Designing a minibinder against Thauera CcmA

The target is the cell shape determination protein CcmA from Thauera: MTQYQDWEAGSLIIGEGVRLNGKIEAPGTVLVNGAIDGDISAQDIRIGASGRVSGSLSGQNIDLAGQAGQSIAAVKHLVIRSGATVTGNIKYQTIEIESGARIEGSLESNDRVERPKASNLMRG

The starting binder has 66 residues: QPGAHLYIPSLNEEKTREFEEIQREFYAPSDTLEIDVELKQPTPDDLNLRLIFKDGDRERTFEFTQ

Predicted structure:
Amino acid sequence: MTQYQDWEAGSLIIGEGVRLNGKIEAPGTVLVNGAIDGDISAQDIRIGASGRVSGSLSGQNIDLAGQAGQSIAAVKHLVIRSGATVTGNIKYQTIEIESGARIEGSLESNDRVERPKASNLMRG
Amino acid sequence: QPGAHLYIPSLNEEKTREFEEIQREFYAPSDTLEIDVELKQPTPDDLNLRLIFKDGDRERTFEFTQ
């Protein structure tokens, strides 16, 4: 029995020694232990310690243990593990960074709470 | 799964066997599988990919929808 057979439909697992070029859109989880040059859009994205993605990551939850760039957009939660190297534009709602992670670029929290504008304050 | 470096867990058994056979054929002497990926139709509800396995002077395409 293999652990990979329990993954949900619409998932993709890229092992070591695999080099993919292009764009991946998957409704489930994409686990990367190999190399990807291009874009990944999925519900969950996991980049293992041996994984490397050069391009854009877009997902609900993103977990990075390897190398990632140039653009990371986690709609909900982003985890950057110790040993990870992440570069470029990084967007998230919430983020967890383990000690030892290397991050270079911009971090931007997507705060969805609307705030009242103060431009129309009454003046007495 | 023996000899597989790319796994698509949702494939049925017959498609999995076909996929693994292609991978073994293109598993390069350099221990690297080079694969181009094309979206067949953008469908956010399904995994719908065209995989183009490359071996220098050969290409072989595997398509699936899950």
């Amino acid at each position: 029995m293999t652990q990979y057979q329990d993954w949900e439909a619409g998932s993709l697992i890229i092992g070591e020694g695999v080099r993919l070029n292009g764009k991946i859109e998957a409704p489930g989880t994409v686990l990367v232990n190999g190399a990807i040059d291009g874009d990944i859009s999925a519900q969950d994205i996991r980049i293992g310690a041996s994984g490397r993605v050069s391009g854009s990551l877009s997902g609900q939850n993103i977990d990075l243990a390897g190398q990632a760039g140039q653009s990371i957009a986690a709609v909900k939660h982003l985890v950057i593990r110790s040993g990870a190297t992440v570069t470029g534009n990084i967007k998230y709602q919430t983020i967890e960074i383990e000690s030892g992670a290397r991050i270079e670029g911009s971090l931007e929290s997507n705060d969805r709470v609307e705030r009242p504008k103060a431009s129309n304050l009454m003046r007495g | 799964q023996p000899g597989a470096h790319l796994y698509i867990p949702s494939l049925n058994e017959e498609k999995t066997r076909e996929f693994e056979e292609i991978q073994r054929e293109f598993y390069a002497p350099s221990d690297t599988l080079e694969i181009d990926v094309e979206l067949k139709q953008p469908t956010p509800d399904d995994l719908n990919l065209r995989l183009i396995f490359k071996d220098g002077d050969r290409e072989r395409t595997f398509e699936f929808t899950q």

The site spans target residues W7 to P27, a run of strands and loops. Initially, the binder's first strand pairs with target I13, and its second with target G17, R19 and N21. Backbone hydrogen bonds align the chains, while binder side chains cover the hydrophobic target residues L12, I14, V18 and L20. All structures and outcomes here are predictions of a structural model, plausible but untested by experiment. Substitutions always refer to the binder.

Round 1. The substitutions P9E and D31N are predicted to weaken binding. Binder P9 rests against target W7, S11 and I13, while binder D31 only grazes target G17. The variant has no reliable pose, but a charged glutamate may suit that largely nonpolar patch poorly.

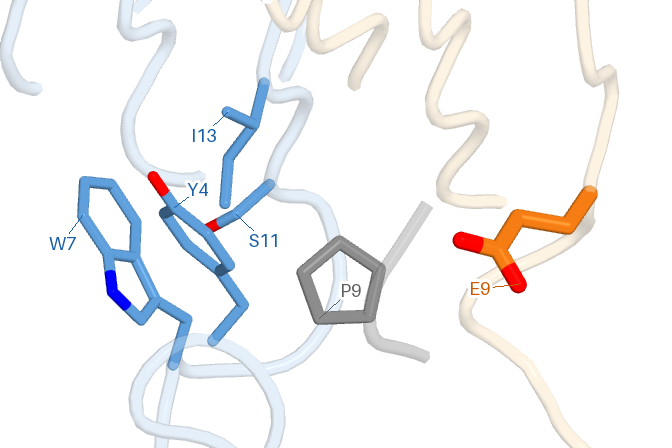
P9E overlaid on the earlier pose near target Y4, W7, S11 and I13, with the old side chain gray, the new one orange and target residues blue. Here and below, any dashes link polar atoms that lie close in one sampled model; some don't hold up in repeat predictions, and the text doesn't count them.

Round 2. With D31E and V37I, the modelled interface deteriorates. Binder V37 lies against target L20 and bonds to the backbone of target N21. Both changes are conservative, yet the binder can no longer be placed with confidence, and the old contacts do not explain why.

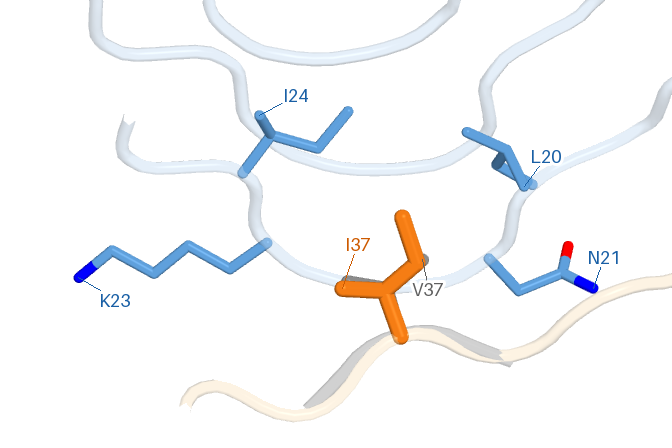
V37I beside target L20, N21, K23 and I24.

Round 3. Combining I8F, D46N and L47K is expected to reduce affinity. Binder I8 covers target L12, binder L47 meets target G10 and A26, and binder D46 hardly engages. The new pose is uncertain; a bulky ring and a charge may each disturb nonpolar packing.

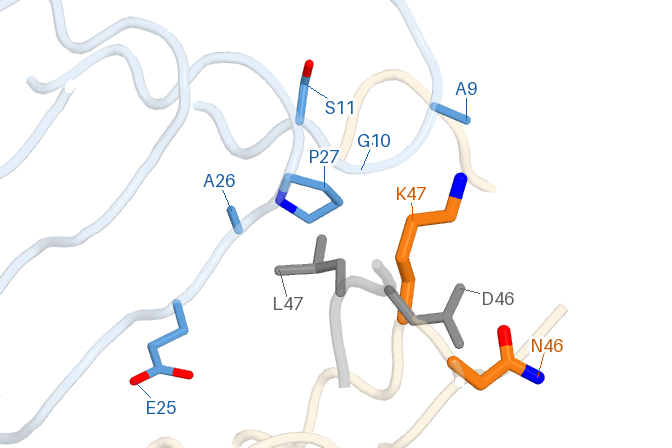
L47K and D46N overlaid on the earlier pose near target A9, G10, A26 and P27.

Round 4. A4P with E34D is predicted to stabilize the complex greatly, and this variant becomes the current lead. Binder P4 settles against target G17, where alanine had no steady contact, while binder D34, like the glutamate, only brushes target R19. Binder L6 and V37 gain contacts with target L20 and G22 respectively, and binder S10 bonds to the target G10 backbone, although binder D36 loses its hydrogen bond to target N21. Proline may steady the loop, but its share of the gain is unknown.

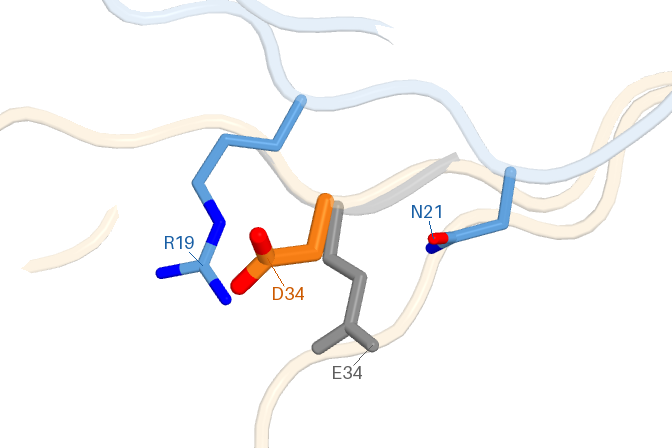
E34D beside target R19 and N21.

Round 5. The modelled interface deteriorates sharply with S10H and D34Q. Binder H10 bonds to the backbone of target W7 instead of G10, and position 34, now uncharged, leaves target R19. The binder shifts and loses packing on target L12, L20 and G22, which probably outweighs its new contacts.

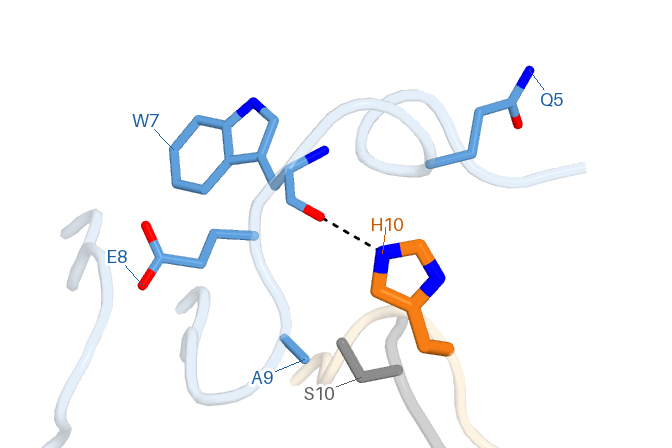
S10H near target Q5, W7, E8 and A9, with the old binder overlaid on the new pose.

Round 6. L6W, D31Y and L39Y together are predicted to weaken binding severely. Binder L6 fits among target L12, I14 and L20, binder L39 also touches target L12, and position 31 is peripheral. No dependable pose emerges; three new aromatic side chains may be too much bulk.

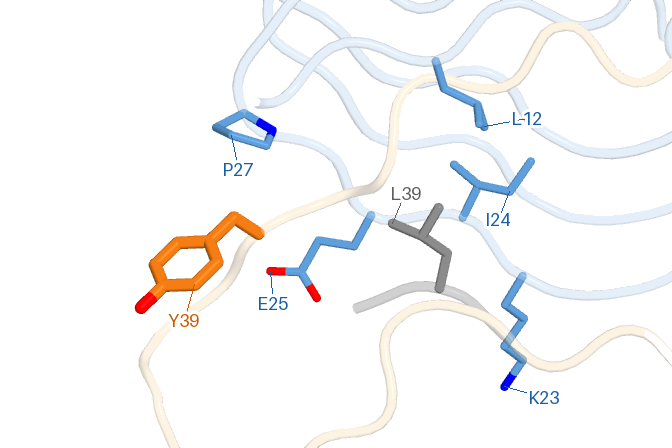
L39Y overlaid on the earlier pose near target L12, K23, I24 and E25.

Round 7. P9L and Q41R are expected to reduce affinity substantially. Binder L9 adds contact with target W7 and a backbone bond to target S11, and binder R41 keeps the glutamine's contacts with target E25 and P27. However, binder L39 releases target L12, and binder P44 leaves target A9 and P27. Local gains seem to be paid for elsewhere.

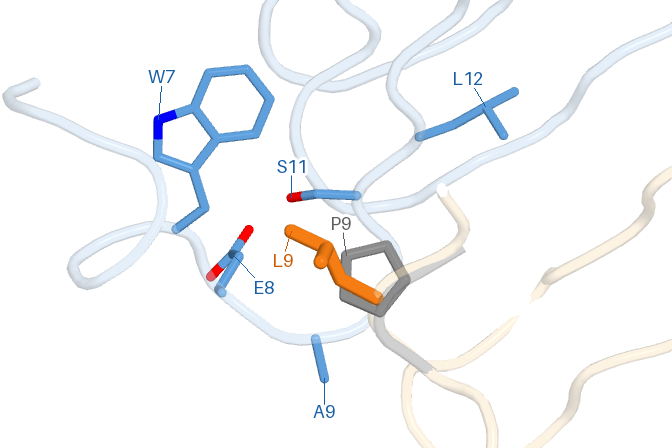
P9L beside target W7, E8, A9 and S11.

Round 8. The combination P9A, I35M and V37I is predicted to strengthen binding, and all three pass into the current lead. Unlike proline, alanine has a backbone NH to donate, and binder A9 now pairs with target S11 and touches target W7. Binder M35 retains the packing on target L20, and binder I37 that on target L20, G22 and I24. Binder P4 gains target V18, while binder L6 gives up target L12 and L20. Alanine may supply the backbone bond without leucine's bulk, though its effect is not isolated.

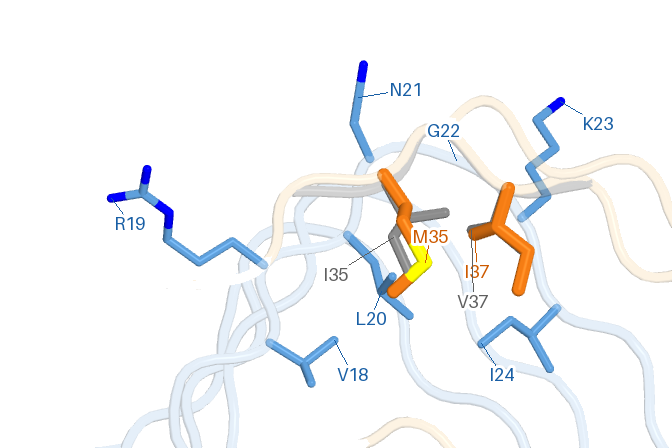
V37I and I35M along target V18 to I24.

Round 9. L33P, D36E and Q41E are predicted to destabilize the complex markedly. Binder L33 makes backbone bonds with target G17 and R19, a pairing that proline cannot fully sustain. The pose shifts, binder P33 pairs with target N21 instead, and binder D34 loses the salt bridge to target R19 present in the current lead. Binder E36 reaches target K23, but binder E41 loses the backbone bond to target E25. Disrupted strand alignment is the likely cost.

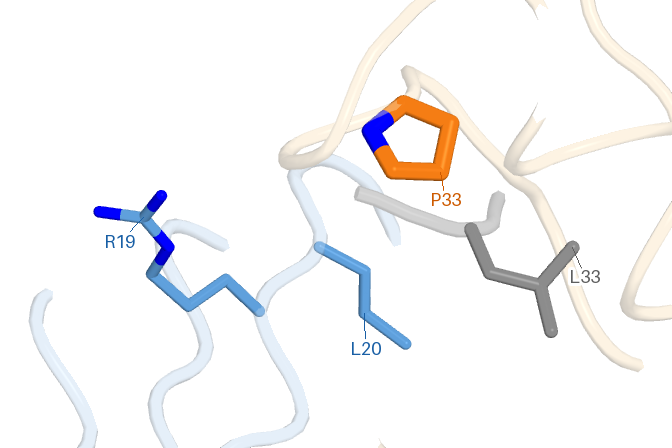
L33P near target R19 and L20, with the old binder overlaid on the new pose.

Round 10. For H5F with I37V, the expectation is reduced affinity. Binder F5 keeps the backbone bond to target G15, but the shorter binder V37 no longer reaches target I24. Isoleucine may fill this space better, although valine made that contact in an earlier design and the phenylalanine could also contribute.

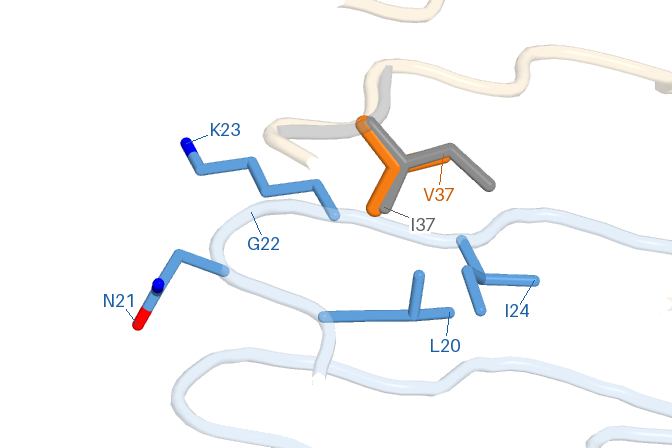
I37V beside target L20, G22 and I24.

Round 11. A9S and L39Y leave predicted binding essentially unchanged, and the current lead stays. Binder S9 keeps the alanine's contacts and adds hydrogen bonds to the backbone of target E8, G10 and S11. Binder Y39 still covers target L12 and I24 and extends to target E25 and A26. Extra contacts need not bring a benefit, and tyrosine's tolerance here suggests it was not the sole problem in round 6.

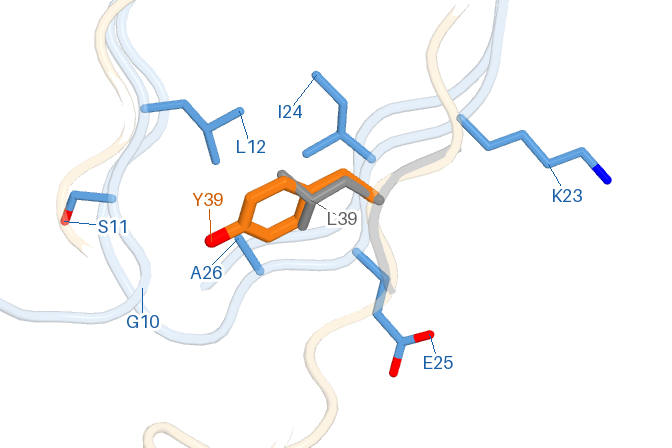
L39Y beside target L12, I24, E25 and A26.

Round 12. Introducing Y7K and Q41L is predicted to weaken binding considerably. Binder Y7 lies against target W7 and I13; lysine keeps the backbone pairing but loses the packing on target I13. Binder L41 preserves the glutamine's contacts and adds target G10. Losing the ring's broad hydrophobic face is the more apparent cost.

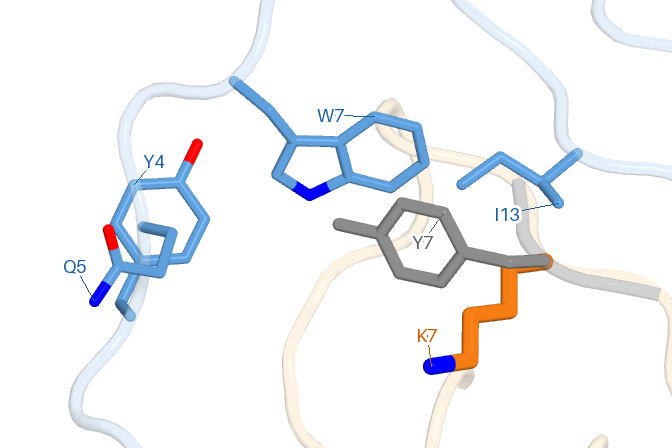
Y7K beside target Y4, Q5, W7 and I13.

Round 13. Under H5V, Y7K and M35I, the modelled interface deteriorates badly. The changes affect the binder residues that meet target G15, W7, I13 and L20, and leave no trustworthy pose. Isoleucine served at position 35 in earlier leads, so suspicion falls more on the recurring lysine or the valine.

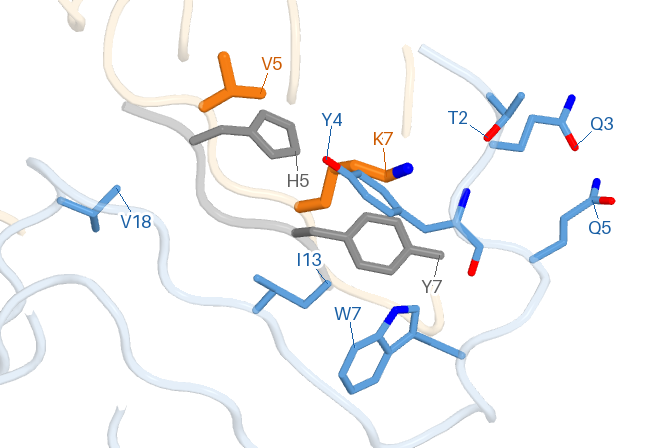
Y7K and H5V overlaid on the earlier pose near target Y4, W7, I13 and V18.

Round 14. P4N plus L39N is expected to reduce affinity steeply. Binder N4 loses the proline's packing on target G17 and V18. Binder N39 moves from target L12 and I24 to target E25 and P27, losing its backbone pairing as the pose shifts. Small polar side chains appear to be poor replacements at these nonpolar contacts.

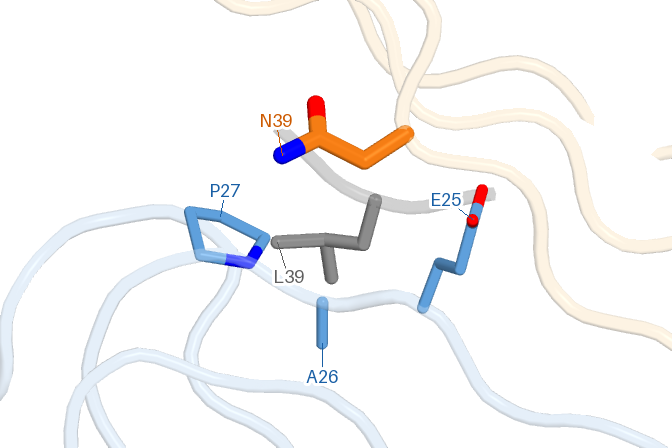
L39N near target E25, A26 and P27, with the old binder overlaid on the new pose.

Round 15. L6M, A9V and M35L are predicted to destabilize the complex strongly. In the current lead, these positions touch target I14, W7 and L20 respectively. The variant's placement is unresolved even though all three remain hydrophobic, so shape may matter. Valine joins glutamate and leucine as larger residues at position 9 found only in losing variants.

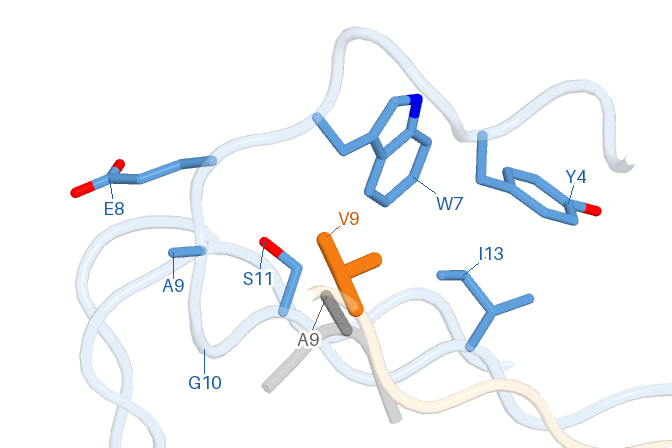
A9V beside target W7, S11 and I13.

Round 16. A large loss of affinity is expected from I37H, L39F and P42N. Binder I37 and L39 together cover target L12, L20 and I24, whereas binder P42 scarcely makes contact. No pose is well supported. Since position 39 has accepted a ring, the polar histidine is a likelier liability than the phenylalanine.

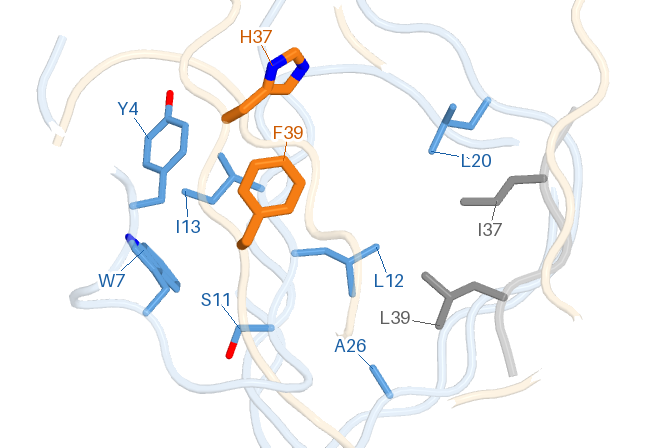
I37H and L39F overlaid on the earlier pose near target L12, I13, L20 and A26.

Round 17. D34G and P44E are predicted to weaken binding greatly. They remove the carboxylate that pairs with target R19 and the proline that rests on target P27, and the model finds no convincing arrangement. Glycine may also loosen the binder's second strand.

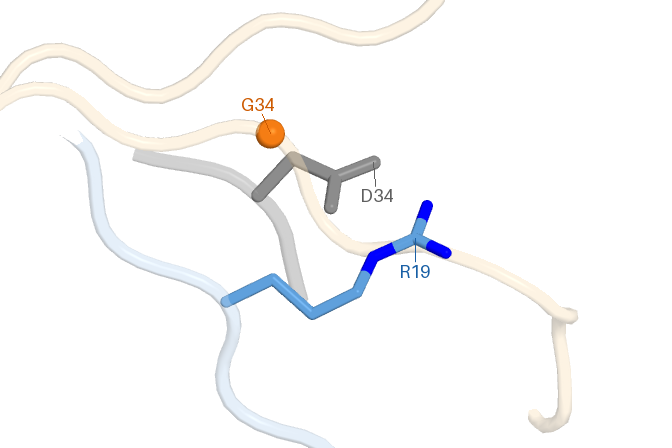
D34G overlaid on the earlier pose beside target R19.

The best design comes from round 8 and carries A4P, P9A, E34D, I35M and V37I. It has a confidently modelled interface and is predicted to bind far more strongly than the start.

Its sequence is: QPGPHLYIASLNEEKTREFEEIQREFYAPSDTLDMDIELKQPTPDDLNLRLIFKDGDRERTFEFTQ

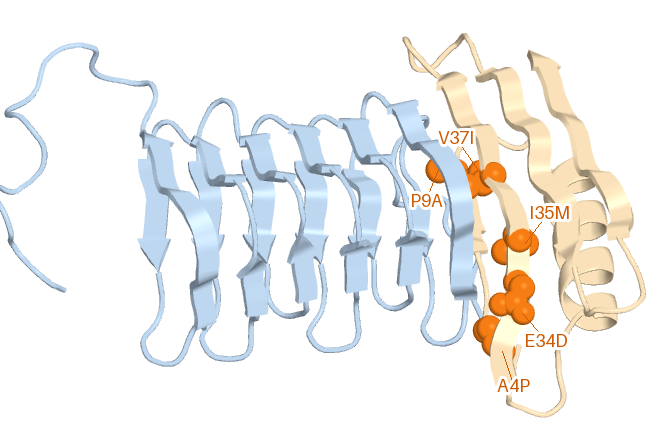
The final complex, with the target pale blue, the binder pale orange and side chains that differ from the start as orange spheres.

The predictions favor a binder that pairs two strands with this target: binder positions 5, 7 and 9 along target G15, I13 and S11, and positions 33 to 41 along target G17 to E25. Hydrophobic side chains back up that pairing, with binder L6 on target I14, I8 on target L12, L33 on target V18, M35 and I37 on target L20, and leucine or tyrosine at 39 on target L12 and I24.

Around this core, the model prefers an aromatic residue at binder position 7 against target W7 and I13, alanine or serine at 9, serine at 10, aspartate at 34 facing target R19, and prolines at 4 and 44. It disfavors proline at 33, larger side chains at 9, and lysine, histidine or asparagine in place of the hydrophobic contacts. Binder D31 also seems worth keeping, since every variant altering it loses a clear pose. Because substitutions always come in groups, each single-position preference remains an inference.